# Editing a minibinder against a DUF3168 protein

The target was a DUF3168 domain-containing protein from Alphaproteobacteria, possibly a single domain of the full protein.

Target sequence: MEADIYAALEPLGHPTLWGGFDDFGPGEAFPRITIQRISNATGYSLKSRADVETARIQVNVYSDDADQVFALARQVSQTLTDYRGGSVIRCKEISRRDGTTPSGGDVIRLQMLDIQVRYRA

The starting design was a helical minibinder of 67 residues: SRHEREARRVLRGYPPRTQEQVVEFALVFAAASPRTRRAMNRDARYMRPEFRRGWEEVVAEWRRRYA

This is the structural model for those sequences.
Amino acid sequence: MEADIYAALEPLGHPTLWGGFDDFGPGEAFPRITIQRISNATGYSLKSRADVETARIQVNVYSDDADQVFALARQVSQTLTDYRGGSVIRCKEISRRDGTTPSGGDVIRLQMLDIQVRYRA
Amino acid sequence: SRHEREARRVLRGYPPRTQEQVVEFALVFAAASPRTRRAMNRDARYMRPEFRRGWEEVVAEWRRRYA
């Protein structure tokens, strides 16, 4: 499932990290994307019949420019909405939140998208 | 998995957070198509130096074992 989500987002053309919130190097270009599995499975891990499972992931979009954040988050949601590929049956945006994170003396803006993924395990 | 065990062995001298991050990235990489692997390697160049060093060591170990 994870590699298929990465493959879906790769064509957007921005640096993407699986498994981190803020692990980019200093002075690296914006915008950037990180992806992480949400560790709390309560209420999300109801297994259906056969080999189909449901996961929740968080996709974070970062920039020093708020308009880039909004535009890229929109693209991510549009790309993943009803995406099907490899083991992924479909994806759905559950929620979206704004945020900021310090980076030295600068403020980095982000949006955090909570995505539900149905996939063949 | 064998890939996970090998990656963890290579990374045992790194801080626990870096170990977890590089291992997770490596497992996604191992399951990826050749096209996606190329994109992941390209993206790894933007990571902090400690991550990059750990990832390079994992790749070198896998090349030695599977090349």
């Amino acid at each position: 499932m994870e590699a298929d989500i990465y493959a879906a987002l790769e064509p957007l053309g921005h640096p993407t990290l699986w498994g981190g919130f803020d692990d980019f190097g200093p002075g690296e270009a914006f915008p950037r994307i990180t992806i992480q599995r949400i560790s709390n499975a309560t209420g999300y891990s109801l297994k259906s019949r056969a080999d189909v499972e449901t996961a929740r992931i968080q996709v974070n979009v970062y920039s020093d420019d708020a308009d880039q954040v909004f535009a890229l988050a929109r693209q991510v949601s549009q790309t993943l909405t009803d995406y099907r590929g490899g083991s992924v049956i479909r994806c759905k945006e559950i929620s979206r939140r704004d945020g900021t994170t310090p980076s030295g003396g600068d403020v980095i803006r982000l949006q955090m998208l909570d995505i539900q993924v149905r996939y063949r395990a | 998995s064998r890939h996970e065990r090998e990656a963890r062995r290579v990374l045992r001298g790194y801080p626990p957070r870096t170990q977890e991050q590089v291992v997770e990235f490596a497992l996604v990489f191992a399951a990826a198509s050749p096209r996606t692997r190329r994109a992941m390697n390209r993206d790894a160049r933007y990571m902090r130096p400690e991550f990059r060093r750990g990832w390079e060591e994992v790749v070198a170990e896998w090349r030695r074992r599977y090349a």

The site on the target ran from a helix (Glu2, Ala3, Tyr6, Ala7, Glu10) past Pro15 and a strand (Thr16, Leu17, Trp18) to an acidic turn (Asp22, Asp23) and the loop from Phe24 to Glu28. Every structure and effect on binding here was a model's judgment, not a measurement. Each mutant was made from, and compared with, the best design so far, called the template. All edits were to the binder.

Mutant 1. With p.Arg63Glu, predicted binding was essentially unchanged, and the template stayed. Neither side chain at this helix 4 position made lasting contact with the target, which probably explained why reversing the charge mattered so little.

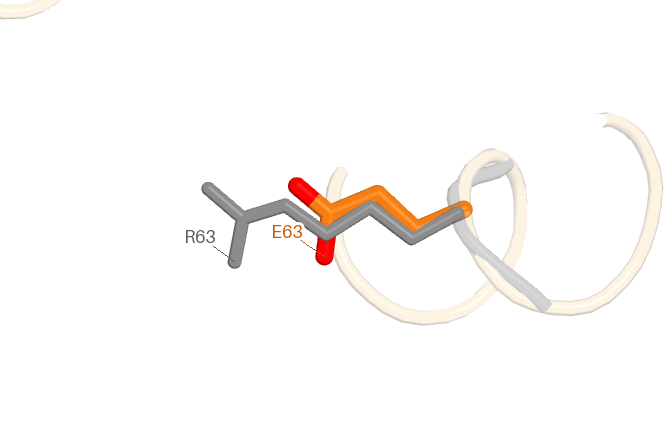
The p.Arg63Glu edit, with the old side chain gray and the new one orange; target residues, blue in these close-ups, are too distant to appear. Each close-up shows one of several predicted models, with close polar atoms joined by dashes; the description keeps to bonds found in a majority of the models.

Mutant 2. p.Ala32Val + p.Asp43Glu gave a far poorer predicted binder, which the model could not place reliably. Ala32, in a loop, had only grazed target Ala3. Asp43, in helix 3, had hydrogen-bonded to target Tyr6 and the Thr16 backbone. A longer glutamate may have overshot those partners, or valine may have crowded the loop.

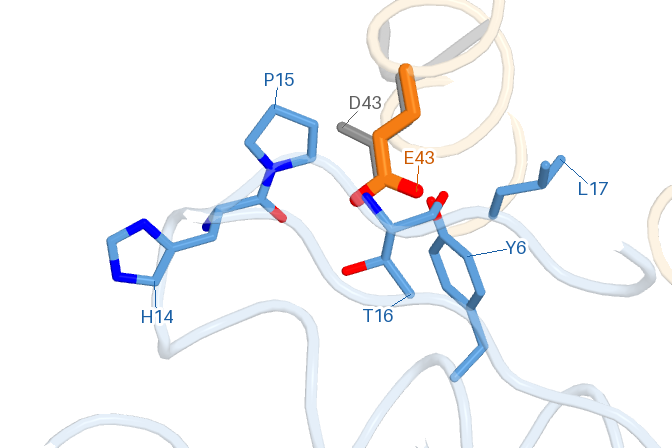
The p.Asp43Glu edit, laid onto the template's pose, with target Tyr6, Pro15 and Thr16.

Mutant 3. On its own, p.Ala32Lys made the design much less likely to bind, by the model. No dependable pose emerged. Alanine's faint contact with target Ala3 hardly explained this, though the loop may have needed a small residue.

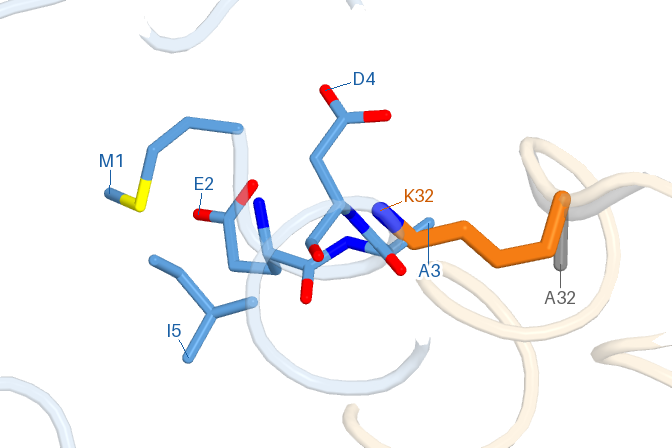
The p.Ala32Lys edit, laid onto the template's pose, near target Glu2, Ala3 and Asp4.

Mutant 4. p.Asp43Asn produced a far better predicted binder and became the template. Asparagine kept the hydrogen bonds to target Tyr6 and the Thr16 backbone, while the contact with Pro15 faded. Nearby, binder Phe25 shifted from target Leu17 to Trp18, and binder Phe51 reached Asp23. The likely benefit was chemical: asparagine had aspartate's reach, could also donate hydrogen bonds, and brought no negative charge close to target Glu10.

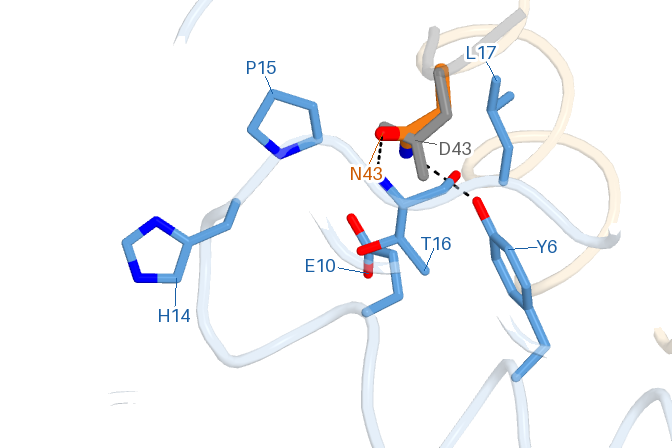
The p.Asp43Asn edit among target Tyr6, Glu10, Pro15 and Thr16.

Mutant 5. The model rated p.Tyr46Ile much less likely to bind. Tyr46, in helix 3, had rested against target Pro15, Phe24 and Glu28, with a backbone-to-backbone hydrogen bond to Gly25. With isoleucine, the placement became uncertain. A short, branched side chain was probably a poor substitute for the flat ring.

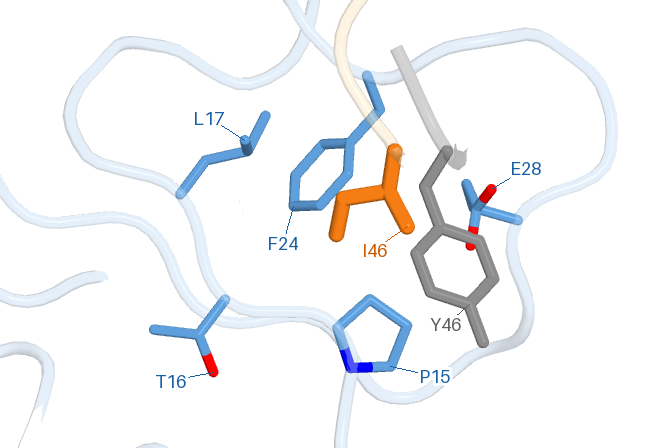
The p.Tyr46Ile edit beside target Pro15, Phe24 and Glu28.

Mutant 6. A far poorer predicted binder came from p.Arg48Ser. Arg48, in the loop after helix 3, had lain against target Asp23 and bonded to it backbone to backbone. Serine could in principle make that bond too, yet the model found no convincing complex. Arginine's length or positive charge probably mattered beside this acidic turn.

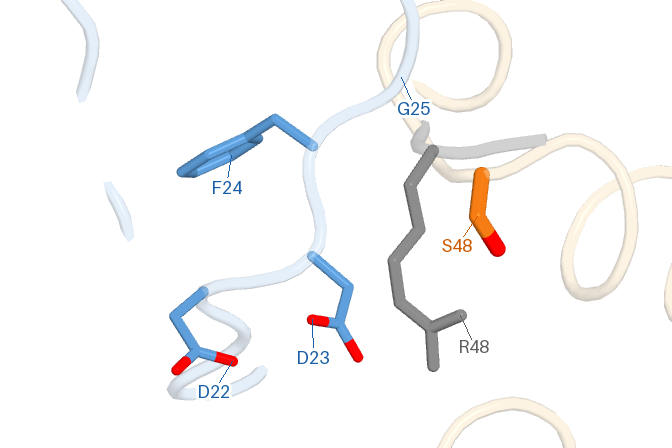
The p.Arg48Ser edit near target Asp22, Asp23 and Phe24.

Mutant 7. p.Glu24Ile + p.Asn43Leu left the design much less likely to bind, by the model, and without a trustworthy pose. Glu24, in helix 2, had only brushed target Trp18 in this template. Leucine was close to Asn43 in size, but its side chain could not hydrogen-bond to target Tyr6 or Thr16. That made it the likelier culprit, although the edits were not separated.

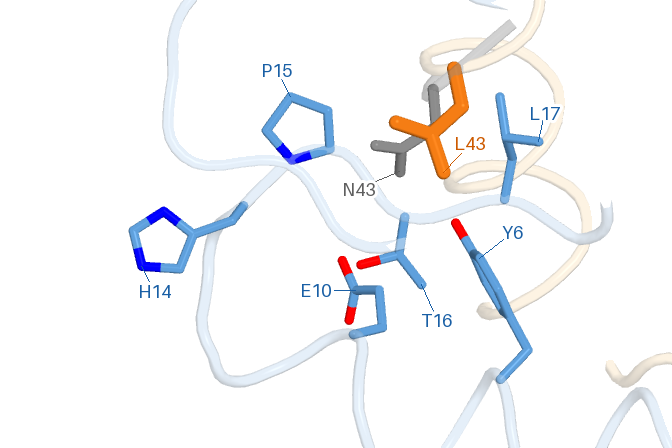
The p.Asn43Leu edit with target Tyr6, Pro15 and Thr16.

Mutant 8. Combining p.Arg17Lys + p.Asn43His yielded a much poorer predicted binder. Lys17, in helix 2, preserved arginine's salt bridge to target Asp22. His43 kept the hydrogen bonds to target Tyr6 and Thr16 and added packing against Tyr6, Glu10 and Pro15. The contacts did not explain the drop, and extra contact was no guarantee of a better prediction.

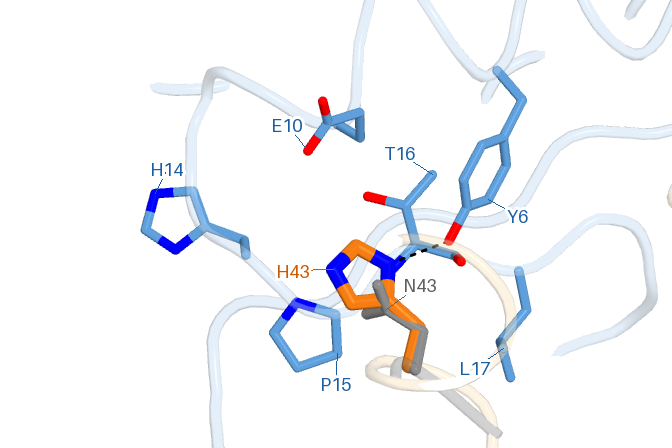
The p.Asn43His edit among target Tyr6, Glu10, Pro15 and Thr16.

Mutant 9. By the model, p.Val28Ile + p.Ala44Glu was far less likely to bind, and its position on the target was unresolved. Val28, in helix 2, had nestled against target Glu2, Ala3 and Trp18, while Ala44, in helix 3, had just reached Leu17. Isoleucine may have overfilled a snug spot, or glutamate may have put charge against a hydrophobic one.

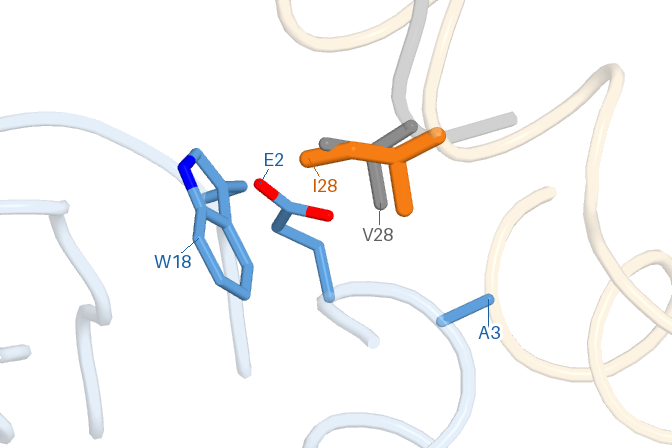
The p.Val28Ile edit beside target Glu2, Ala3 and Trp18.

Mutant 10. The single edit p.Tyr46Ala made a far poorer predicted binder. Alanine retained the backbone bond to target Gly25 and the contact with Glu28, but lost Pro15 and Phe24. New contacts elsewhere, including binder Asn43 against Pro15, did not compensate. This suggested that the ring's packing mattered in its own right.

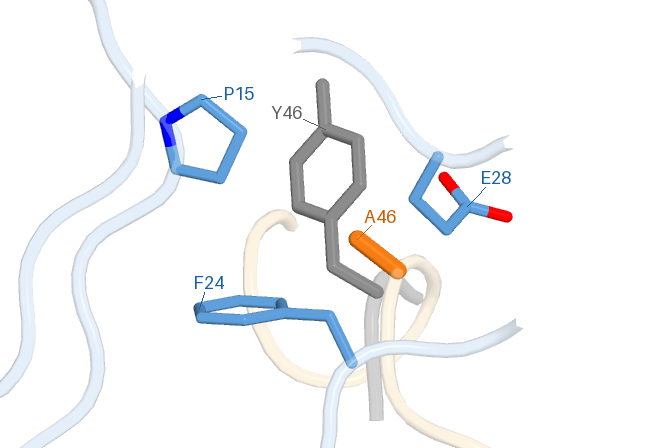
The p.Tyr46Ala edit with target Pro15, Phe24 and Glu28.

Mutant 11. p.Arg45Gln was about as likely to bind as the template, by the model, and was not carried forward. Both residues at this helix 3 position merely skimmed target Glu28, so the positive charge apparently contributed little.

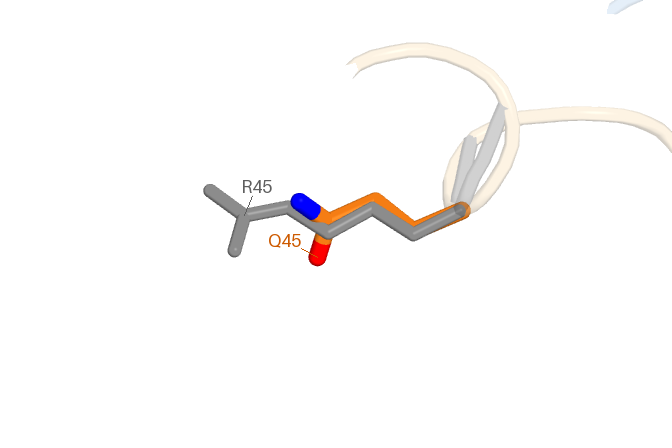
The p.Arg45Gln edit, with no target residue near enough to be drawn.

Mutant 12. With p.Arg48Phe, the design became a much poorer predicted binder. The model could no longer settle on a pose, where arginine had met target Asp23. Since neither serine nor phenylalanine served, bulk alone seemed insufficient, and a flexible, positive side chain looked the better match.

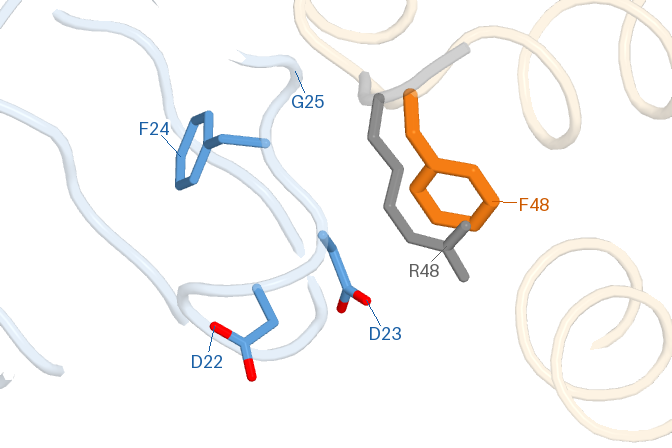
The p.Arg48Phe edit near target Asp22, Asp23 and Phe24.

Mutant 13. p.Arg45Pro + p.Tyr46Leu was much less likely to bind, according to the model. Pro45 lost arginine's slight touch on target Glu28. Leu46 kept tyrosine's partners, including the Gly25 backbone bond, and binder Arg48 gained a salt bridge to Asp23, so the contacts offered little explanation. Proline may have strained helix 3, or leucine may have covered the patch less well than a ring.

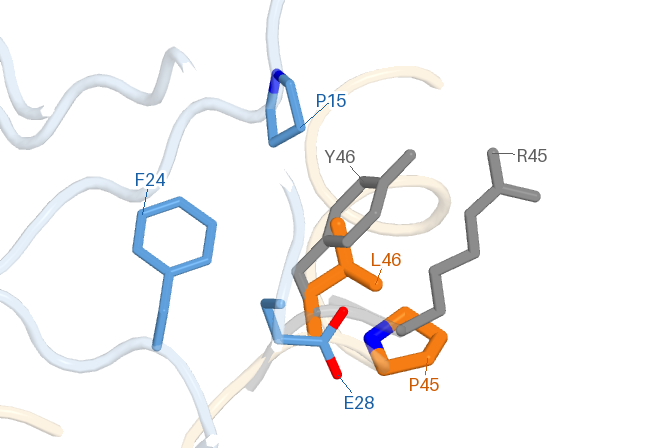
The p.Arg45Pro + p.Tyr46Leu edits with target Pro15, Phe24 and Glu28.

Mutant 14. The pair p.Asn43Trp + p.Tyr46Trp gave a far poorer predicted binder with no reliable placement. Asn43 had bonded to target Tyr6 and Thr16, and Tyr46 had covered Pro15 and Phe24. Tryptophans one helical turn apart probably crowded this surface, though neither could be blamed individually.

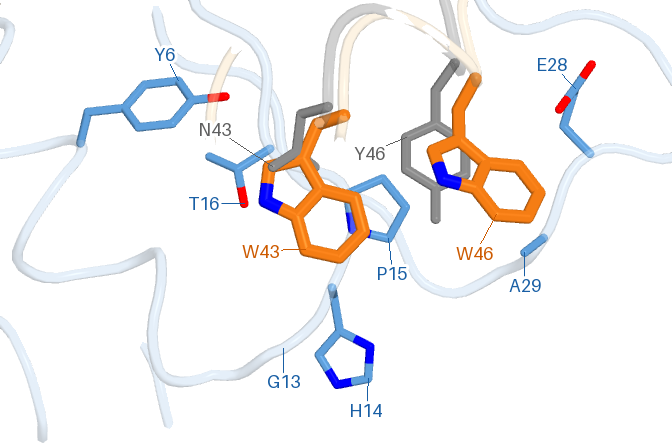
The p.Asn43Trp + p.Tyr46Trp edits near target Tyr6, Pro15, Thr16 and Glu28.

Mutant 15. p.Phe51Met + p.Tyr66His, both in helix 4, made a better predicted binder and became the template. Met51 lay against target Asp23 as phenylalanine had, and binder Phe25 regained Leu17 while keeping Trp18. Position 66 had no lasting target contact before or after. Flexible methionine may have let the neighboring residues settle, but the gain belonged to the pair.

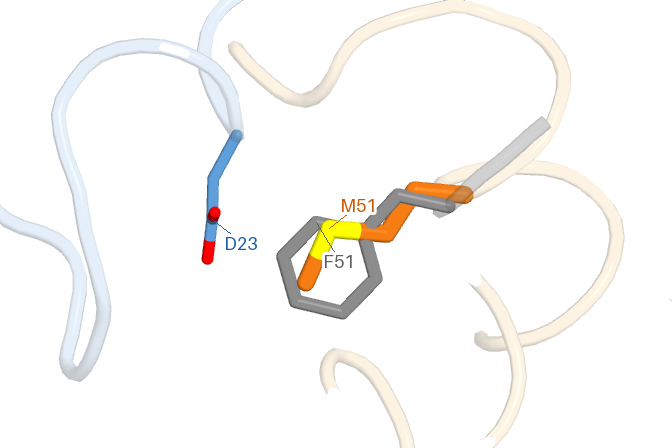
The p.Phe51Met edit beside target Asp23.

Mutant 16. p.Ala39Ile was less likely to bind, by the model. Like alanine, isoleucine at this helix 3 position sat against target Glu10. Binder Gln21 gained a hydrogen bond to Asp22, and binder Arg35 a salt bridge to Glu10, so the contacts did not account for the decline. A larger hydrophobic group may have suited the charged neighbor poorly.

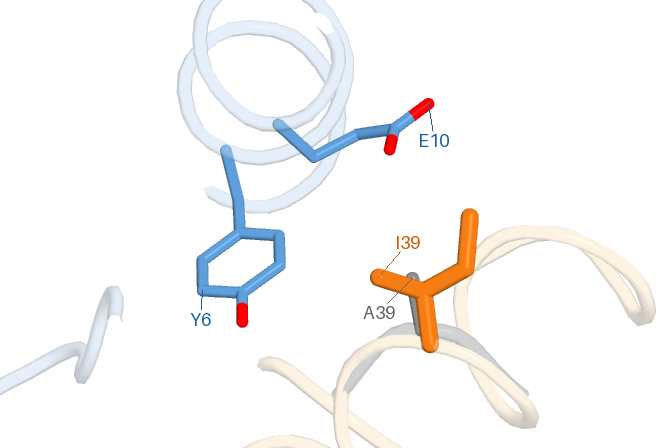
The p.Ala39Ile edit near target Tyr6 and Glu10.

Mutant 17. A much poorer predicted binder resulted from p.Arg42Lys + p.Asn43Gln. Lys42, in helix 3, gave up arginine's marginal contact with target Glu10. Gln43 still bonded to the Thr16 backbone but lost the Tyr6 bond and the packing against Thr16. Its extra methylene may have misplaced the amide, although the lysine could have contributed.

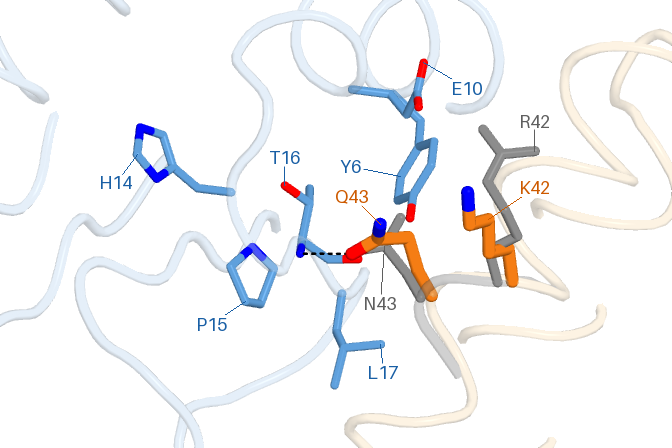
The p.Arg42Lys + p.Asn43Gln edits with target Tyr6, Glu10 and Thr16.

Mutant 18. The model judged p.Ala44Ile + p.Met51Gln far less likely to bind. Gln51 added a hydrogen bond to target Asp23, but Ile44 lost alanine's light contact with Leu17, and binder Phe25 came away from both Leu17 and Trp18. Either edit could have disturbed that hydrophobic packing, which plausibly outweighed the new bond.

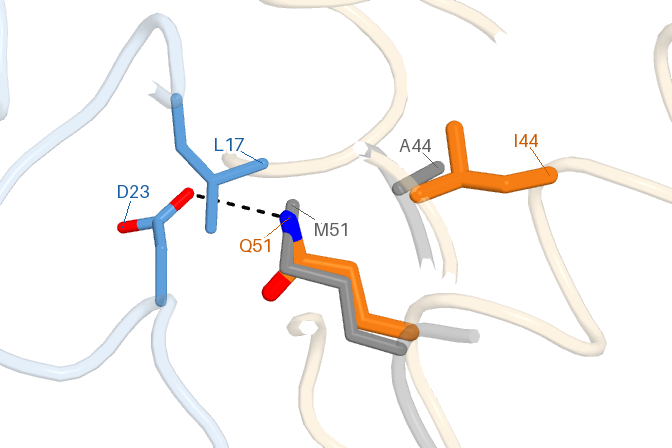
The p.Ala44Ile + p.Met51Gln edits near target Leu17 and Asp23.

The best design was mutant 15, carrying p.Asp43Asn + p.Phe51Met + p.Tyr66His. It was a far better predicted binder than the start, with a confidently modelled interface.

Final sequence: SRHEREARRVLRGYPPRTQEQVVEFALVFAAASPRTRRAMNRNARYMRPEMRRGWEEVVAEWRRRHA

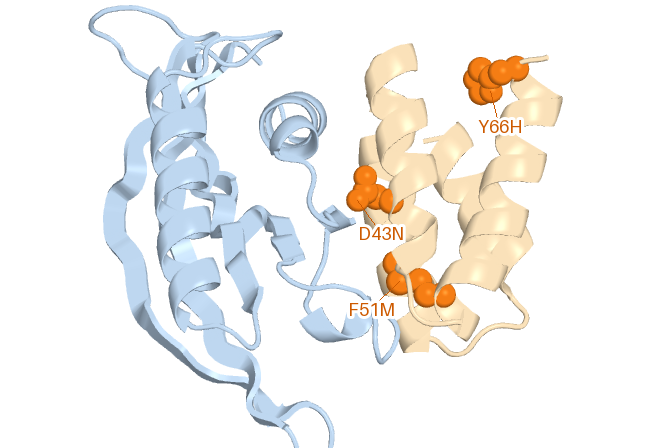
The final complex, with the target pale blue, the binder pale orange and the side chains that differ from the start as orange spheres.

For this target, the predictions favored a short, neutral amide at binder position 43, bonding to target Tyr6 and the Thr16 backbone. They favored tyrosine at 46 over target Pro15 and Phe24, arginine at 48 beside Asp23, and methionine at 51, though that was only tested alongside His66. Binder Phe25, Val28, Met40 and Met47 supplied hydrophobic packing around target Tyr6, Leu17 and Trp18, while binder Arg17 and Gln21 met the acidic turn and Glu24 bonded to Trp18.

The predictions disfavored larger residues at 32 and 39, and loss of the ring at 46 or the arginine at 48. Designs with bulkier residues at 28, 43 or 44 also fared poorly, though always with a second edit present. Positions 45 and 63 tolerated the polar swaps tried. Overall, the model preferred side chains closely matched to the site in size and charge, and added contacts alone did not improve predicted binding.